# Shaping a nanobody against a PqqD family protein

The starting design is a 120-residue nanobody set against a PqqD family protein from Roseburia, or possibly one domain of it.

Target: MQKNRYQLRCAAGKYWLLDMEQDGETYRPPLMLNESGAYIFRQYMAGNTADKIAEELATMYGGIADDMRTDVMQFIRQMELQGIL

Starting design: EVQLLESGGGEVQPGGSLRLSCAASGFTVGLYYMSWYRQAPGKQREWVSVISSAGETEYAESVKGRFTISRDNAKNTLYLQMSSLRAEDTAVYYCAKAKTFFVPVEFGYWGQGTLVTVKP

Backbone model:
């Protein structure tokens, strides 16, 4: 897993994933995330587990950590399938 | 499995009020952009309102000032408070979930809808 390929930037209240490895003729435009996705990406790249991230999200949003874990795991899987992680 | 179950529709007189509910399961409402759409008989489905993951709201011009979108993360439920209802608000109302945390938002999960009828 290549932890530094994508970097998250915050500008004008928006969160952008930038592919730092632009190779050859293929351009990959920035990807934008909502606040939840940005938080998950940043915490996961800092080494936090999905369980820990879910606990923190439940505190922030007023929910149940086990329910949040499903959302966290699905997003991480999506990023892996897209080559972001 | 993502499930969205709308309720609260019914018949109402012009000028009346209704509160629509969307009970969600399989995901956490507060983490995603959530929206209401409606489809009147013989018309295309049209956007009504959206609430962002950060809680920011937007409305179609035709409903602004009369409808209020909200959510209750503890109950995992999305709401649409409708007031000053008009005949043109008659439609099946659908709750919609954003597919992912990516933006621009694509709504890809829908409920079965709840019918709102405003009598002439």
């Amino acid at each position: 897993m290549q932890k530094n390929r994508y970097q998250l930037r915050c500008a004008a209240g928006k969160y952008w994933l930038l592919d730092m490895e632009q190779d050859g003729e293929t351009y990959r435009p920035p990807l934008m995330l909502n606040e939840s996705g940005a938080y998950i990406f940043r915490q996961y790249m800092a080494g936090n587990t999905a369980d820990k991230i879910a606990e923190e999200l439940a505190t922030m949003y007023g929910g149940i950590a086990d329910d949040m874990r499903t959302d966290v795991m699905q997003f991480i899987r999506q990023m892996e399938l897209q080559g972001i992680l | 499995e993502v499930q969205l179950l709308e309720s609260g529709g019914g018949e109402v007189q012009p000028g009346g009020s209704l509160r629509l509910s969307c009970a969600a399961s399989g995901f956490t409402v507060g983490l995603y952009y959530m929206s209401w759409y409606r489809q009147a008989p013989g018309k295309q489905r049209e956007w009504v309102s959206v609430i962002s993951s950060a809680g920011e709201t937007e409305y179609a011009e035709s409903v602004k000032g009369r409808f209020t979108i909200s959510r209750d993360n503890a109950k995992n439920t999305l709401y649409l408070q409708m007031s000053s209802l008009r005949a043109e608000d008659t439609a099946v109302y659908y709750c919609a979930k954003a597919k992912t945390f990516f933006v621009p938002v694509e709504f890809g999960y829908w409920g079965q809808g709840t019918l709102v009828t405003v009598k002439p």

Every structure and binding outcome here is computed, with nothing measured in a lab. Residues are numbered sequentially along each chain, not by an antibody scheme.

All three binding loops meet the target. CDR1 lies against target Ser36, Tyr61, Met68 and Asp71, while CDR2 sits beside target Asn34 and Glu35. CDR3 follows the target loop from Leu31 to Asn34 and reaches the helix bearing Phe75 and Gln78. Each mutant is built on and compared with the current lead, initially this design.

## The loops around target Asn34

What does glycine in place of both Ser53 and Ala54 do? In CDR2, the serine rests on target Asn34 and hydrogen-bonds to Glu35, which the alanine also touches.

Prediction: The pair is neutral and is not kept. Both glycines only graze the target, suggesting that the old contacts contribute little or that added flexibility offsets their loss.

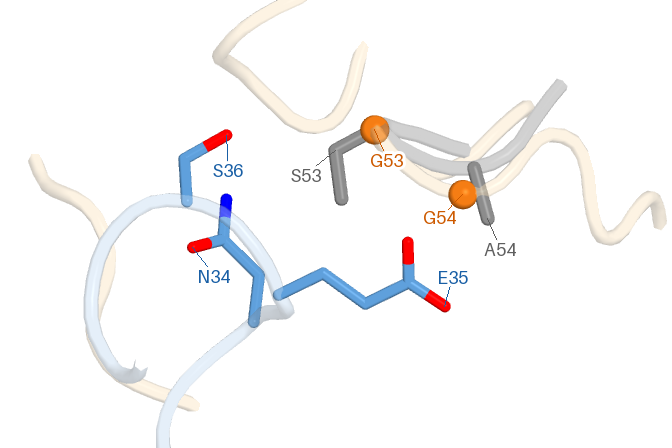
Glycine in place of Ser53 and Ala54 near target Asn34, Glu35 and Ser36, with old side chains gray, new ones orange and target residues blue. These views use one predicted model apiece and draw its polar contacts as dashes; a bond that most other predictions lack is treated as absent in the text.

What about proline in place of Val103? This CDR3 valine lies along target Met32, Leu33 and Asn34, sharing a backbone hydrogen bond with Met32.

Prediction: The modelled interaction gets weaker, and the current lead stands. No reliable pose emerges, but proline lacks an amide hydrogen, which may cost this version of the loop its backbone bond.

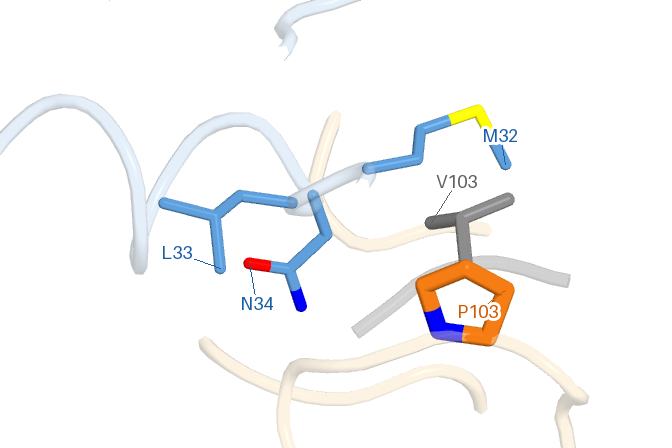
Proline in place of Val103, beside target Met32, Leu33 and Asn34.

How does the binder fare with alanine in place of Leu31 and tyrosine in place of Thr100? The CDR1 leucine nestles among target Ser36, Tyr61, Met68 and Asp71, and the CDR3 threonine meets target Gln78.

Prediction: The pair is deleterious and is dropped. The pose is uncertain. Alanine could leave a hydrophobic gap, or tyrosine could crowd the helix.

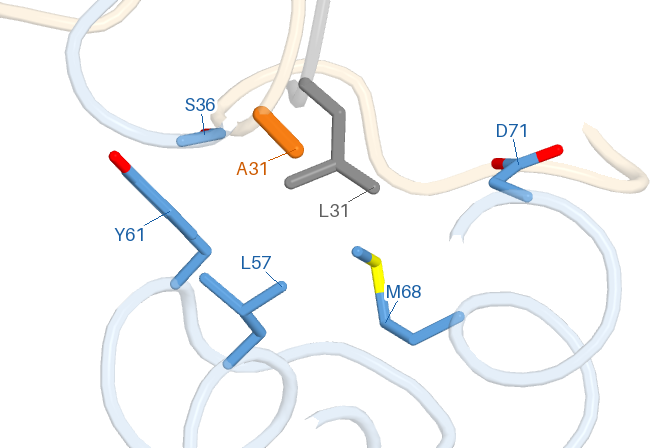
Alanine in place of binder Leu31, among target Ser36, Leu57, Tyr61, Met68 and Asp71.

What follows from methionine in place of Phe101? This CDR3 residue pairs backbones with target Asn34 and sits against Ser36, Gly37, Ile40 and Phe75.

Prediction: The replacement is beneficial, and the mutant becomes the current lead. Methionine keeps the same partners, so contacts alone do not explain the gain. A flexible chain may fit between the helices more comfortably than a ring.

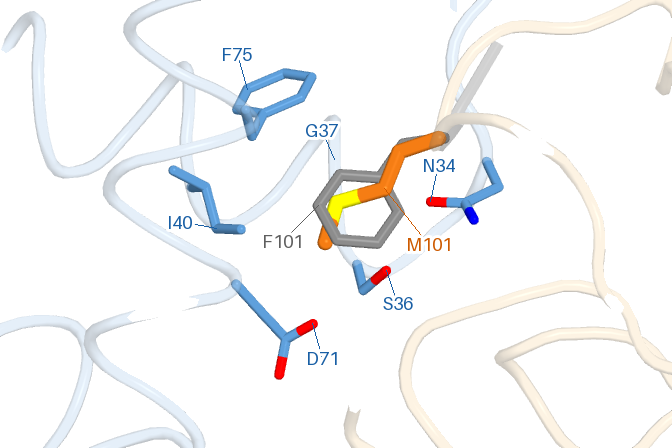
Methionine in place of Phe101, with target Asn34, Gly37, Ile40 and Phe75.

## The acidic patches at target Glu35 and Asp71

What happens with glutamate in place of Ser53 and serine in place of Lys99? The old serine touches target Asn34 and bonds to the Glu35 backbone, while the CDR3 lysine brushes target Gln78.

Prediction: The pair is severely damaging and is discarded. There is no dependable pose. Glutamate may be too long here, bringing its charge near target Glu35, though losing the lysine could also matter.

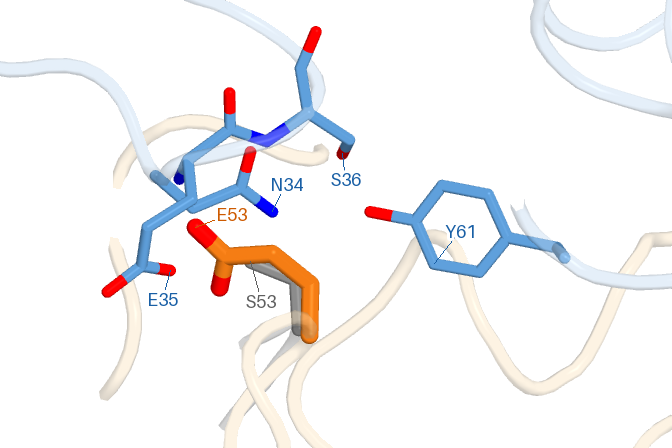
Glutamate in place of Ser53, overlaid on the earlier design's pose near target Asn34, Glu35 and Ser36.

Does arginine in place of Phe27 change anything? This CDR1 phenylalanine hardly reaches target Asp71.

Prediction: The replacement is tolerated but not adopted. Arginine lies against target Asp71 and Gln74, binder Thr28 picks up target Asp67, and binder Met101 reaches target Asp71. Extra contacts need not improve a design.

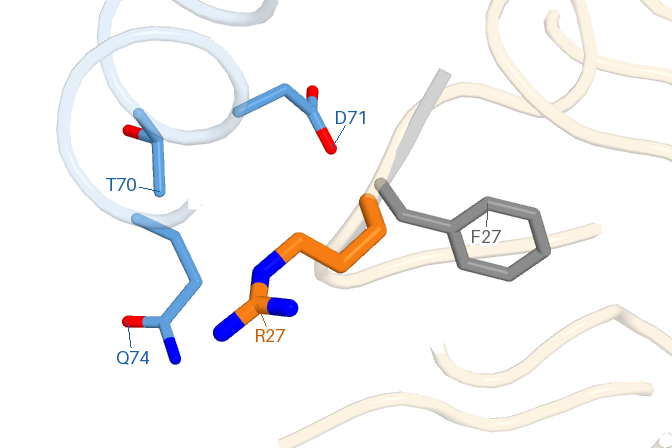
Arginine in place of Phe27, near target Thr70, Asp71 and Gln74.

And aspartate in place of Thr28? This CDR1 threonine leans on target Met68 and hydrogen-bonds to Asp71 through both backbone and side chain.

Prediction: The mutant is expected to bind far more weakly, so threonine stays. Its placement is unresolved, but the likely cause is repulsion, with a carboxylate now facing target Asp71 instead of a hydrogen-bond donor.

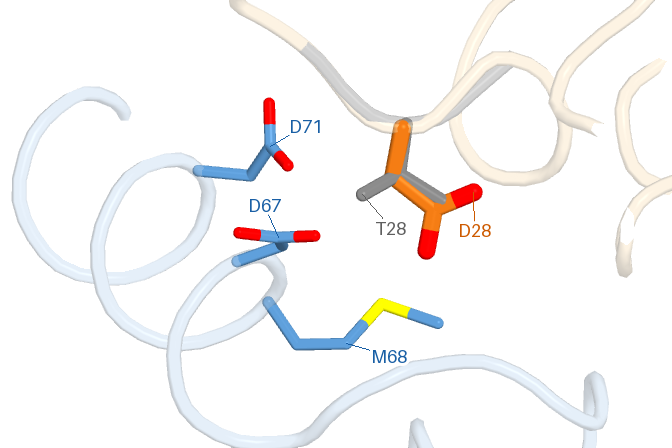
Aspartate in place of Thr28, overlaid on the earlier design's pose near target Asp67, Met68 and Asp71.

What comes of glycine in place of Ala54 with leucine in place of Phe102? The alanine touches target Glu35, and the CDR3 phenylalanine rests on target Leu33 and Met79 in the current lead.

Prediction: The pair is advantageous, and both replacements carry forward. The glycine backbone hydrogen-bonds to target Glu35, while leucine settles against target Gln78. Either a freer CDR2 turn or a smaller CDR3 side chain could be responsible.

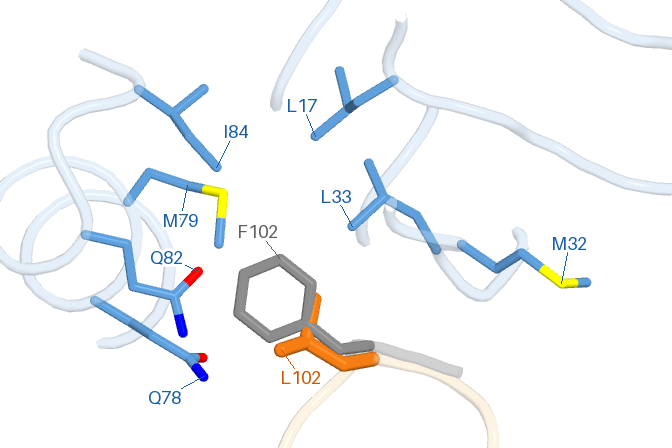
Leucine in place of Phe102, with target Leu33, Gln78 and Met79.

What is the effect of proline in place of Tyr33? This CDR1 ring lies against target Asn34.

Prediction: The replacement is deleterious, and tyrosine remains. Proline scarcely reaches target Asn34, binder Ser53 loses its hold on target Asn34 and Glu35, and binder Gly54 loses its hydrogen bond. The tyrosine probably helps support CDR2.

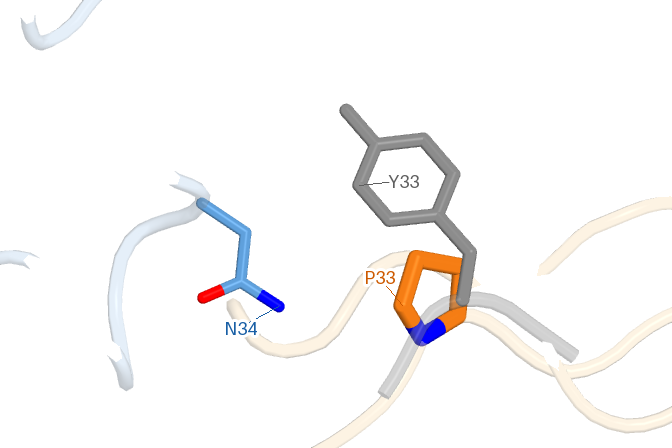
Proline in place of Tyr33, beside target Asn34.

How do asparagine in place of Phe27, isoleucine in place of Gly30 and tyrosine in place of Gly54 combine? Binder Phe27 skims target Asp71, binder Gly30 skims target Ser36 and Tyr61, and binder Gly54 bonds to target Glu35.

Prediction: The modelled interaction weakens, so none is kept. Asparagine hydrogen-bonds to target Asp71 and Gln74, isoleucine meets target Tyr61 and Met68, and tyrosine meets target Glu35 and Tyr61. However, binder Ser53 loses contacts with target Asn34 and the Glu35 backbone, hinting that the added bulk displaces CDR2.

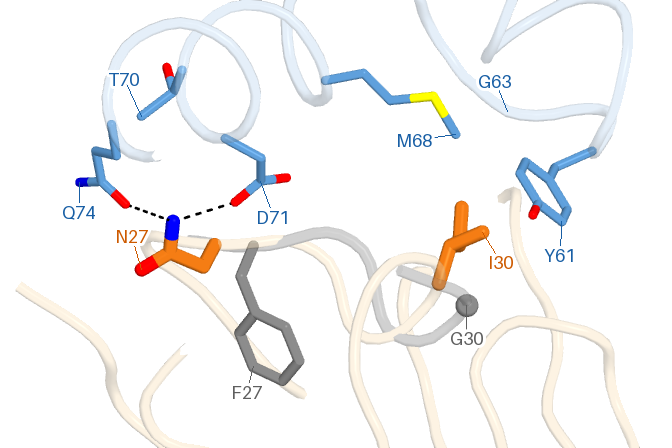
Asparagine in place of Phe27 and isoleucine in place of Gly30, near target Tyr61, Met68, Asp71 and Gln74.

What does aspartate in place of Ser53 do? The serine touches target Asn34 and bonds to both the backbone and side chain of Glu35.

Prediction: This mutant is expected to bind more tightly and becomes the current lead. Aspartate rests on target Asn34 and Glu35 and bonds to the Glu35 and Ser36 backbones and the Ser36 hydroxyl, although binder Gly54 loses its bond. These target residues begin a helix, where exposed amides probably welcome a short carboxylate despite the nearby acid.

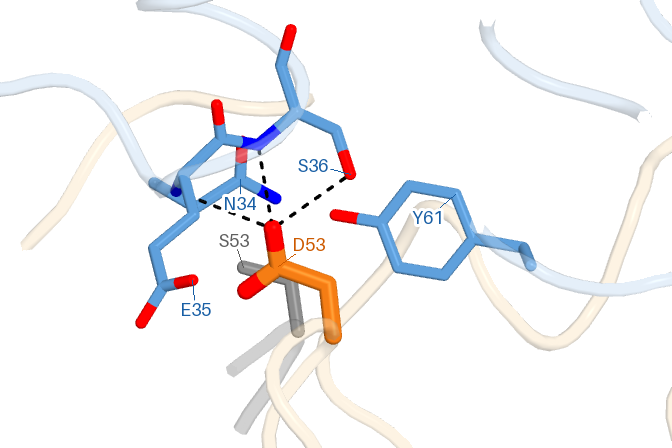
Aspartate in place of Ser53, with target Asn34, Glu35 and Ser36.

## Along the target helix from Asp71 to Gln82

How does CDR3 respond to serine in place of Thr100, proline in place of Val103 and aspartate in place of Val105? The threonine touches target Gln78, binder Val103 bonds to target Met32 and touches Asn34, and binder Val105 has no steady partner.

Prediction: The modelled interaction gets much stronger, and all three join the current lead. The new residues make little or no contact, but binder Leu102 gains target Leu33 and Phe75 plus a backbone hydrogen bond to Gln78. The loop probably settles differently. Proline alone is deleterious in the starting design, so context seems to matter, and no single replacement can take the credit.

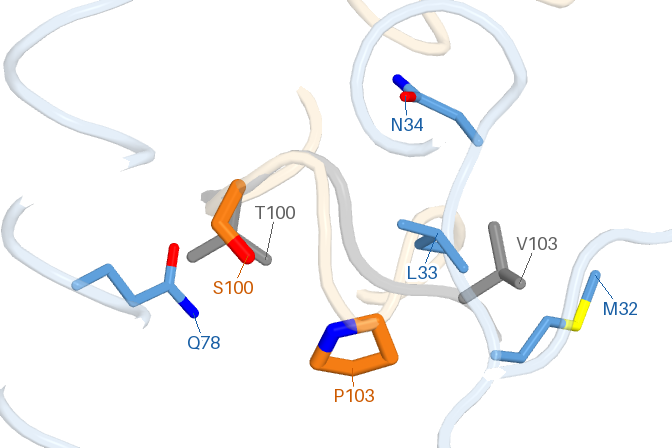
Proline in place of Val103 and serine in place of Thr100, near target Met32, Leu33, Asn34 and Gln78.

What about serine in place of Thr28 and isoleucine in place of Leu102? The threonine holds target Met68 and Asp71, while the leucine covers target Leu31, Met32, Leu33 and Phe75 and bonds to Gln78.

Prediction: The pair is neutral, leaving the current lead unchanged. Serine retains threonine's contacts, and isoleucine loses only target Met32. A small hydroxyl residue and an aliphatic chain seem sufficient.

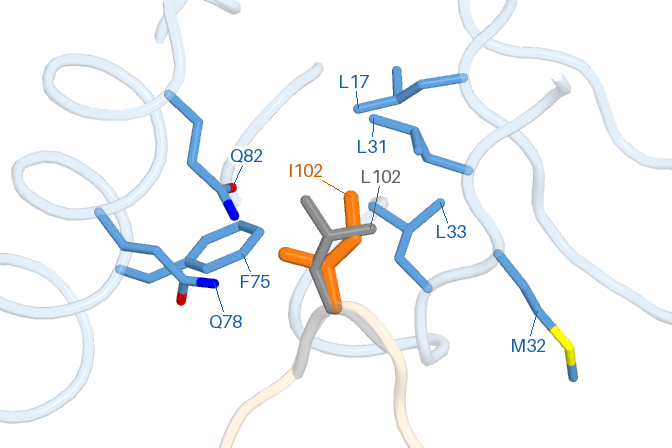
Isoleucine in place of Leu102, with target Leu31, Leu33, Phe75 and Gln78.

What happens with phenylalanine in place of both Met101 and Leu102? The methionine sits by target Gly37, Ile40 and Phe75, and the leucine bridges the target's loop and helix.

Prediction: The pair is strongly deleterious and is not retained. Binder Phe101 keeps methionine's contacts and adds target Asp71. Binder Phe102 reaches target Gln82 and Ile84 but loses Met32 and the Gln78 bond. Two rings may be too bulky for this loop arrangement.

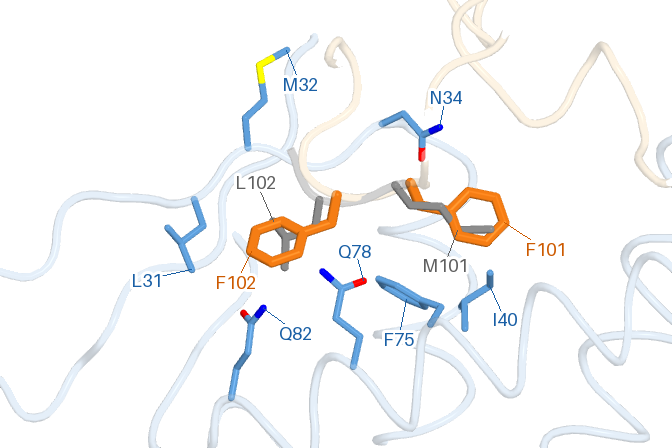
Phenylalanine in place of Met101 and Leu102, among target Met32, Ile40, Phe75, Gln78 and Gln82.

Where do serine in place of Asp53, phenylalanine in place of Met101 and valine in place of Pro103 take the design? The aspartate bonds to target Glu35 and Ser36, the methionine meets target Ile40 and Phe75, and the proline grazes target Met32.

Prediction: Computed binding is far weaker, and the mutant is set aside. Valine regains the bond to target Met32, phenylalanine adds target Asp71, and binder Ser52, Ser53 and Gly54 all bond to target Glu35. Yet the position 53 bonds to target Ser36 vanish, and binder Leu102 leaves target Leu31, Leu33 and Phe75. Those losses plausibly outweigh the gains.

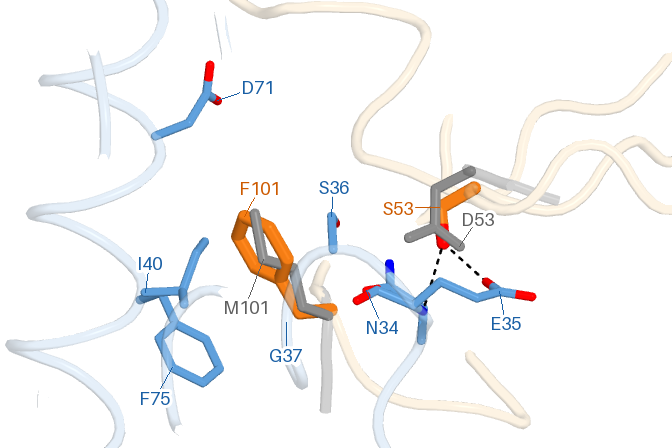
Phenylalanine in place of Met101 and serine in place of Asp53, near target Glu35, Ser36, Ile40 and Phe75.

What does glycine in place of Tyr32 do? This CDR1 tyrosine lies against target Asp71 and hydrogen-bonds to it.

Prediction: The replacement is highly damaging, so tyrosine stays. No trustworthy pose is found. Removing the ring and hydroxyl probably sacrifices an anchor and loosens CDR1.

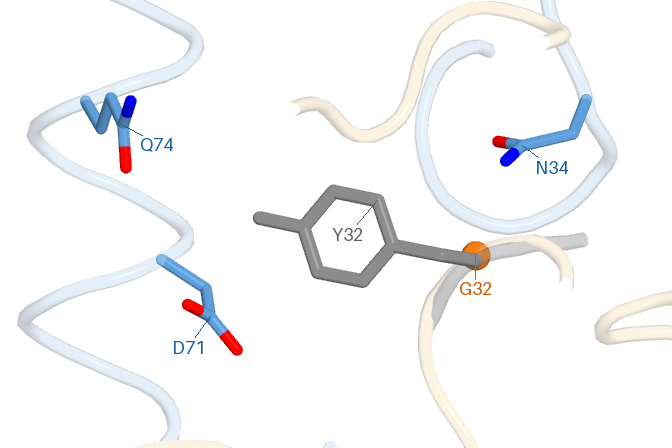
Glycine in place of Tyr32, near target Asn34, Asp71 and Gln74.

## The whole interface

The best design, predicted to bind far more tightly than the start, carries seven new residues: Asp53, Gly54, Ser100, Met101, Leu102, Pro103 and Asp105.

Final design: EVQLLESGGGEVQPGGSLRLSCAASGFTVGLYYMSWYRQAPGKQREWVSVISDGGETEYAESVKGRFTISRDNAKNTLYLQMSSLRAEDTAVYYCAKAKSMLPPDEFGYWGQGTLVTVKP

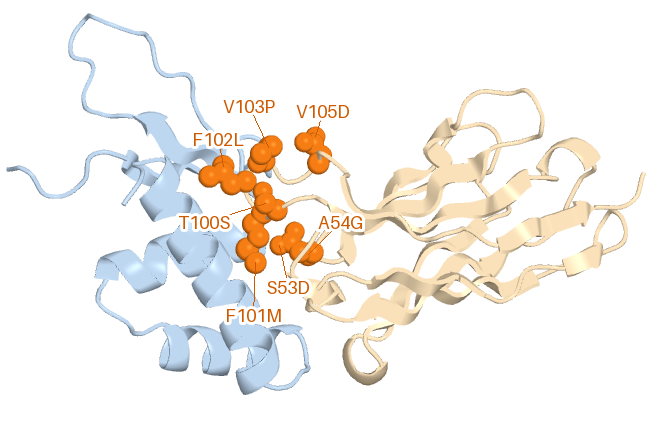
The final complex, with the target pale blue, the binder pale orange and side chains that differ from the start as orange spheres.

In CDR1, the predictions favor hydroxyl donors facing target Asp71: threonine or serine at 28 and tyrosine at 32. They also favor keeping binder Tyr33 and probably the hydrophobic Leu31. In CDR2, they favor a short aspartate at 53 capping the target helix, with a small neighbor at 54.

In CDR3, they favor flexible methionine at 101 and leucine or isoleucine at 102 against target Leu33 and Phe75, with binder Ser100, Pro103 and Asp105 taken as a set. They disfavor aspartate at binder position 28, glycine at 32, proline at 33 and paired phenylalanines at 101 and 102. Glutamate at 53 and added bulk at 30 or 54 are also suspect, though each appears only alongside other replacements.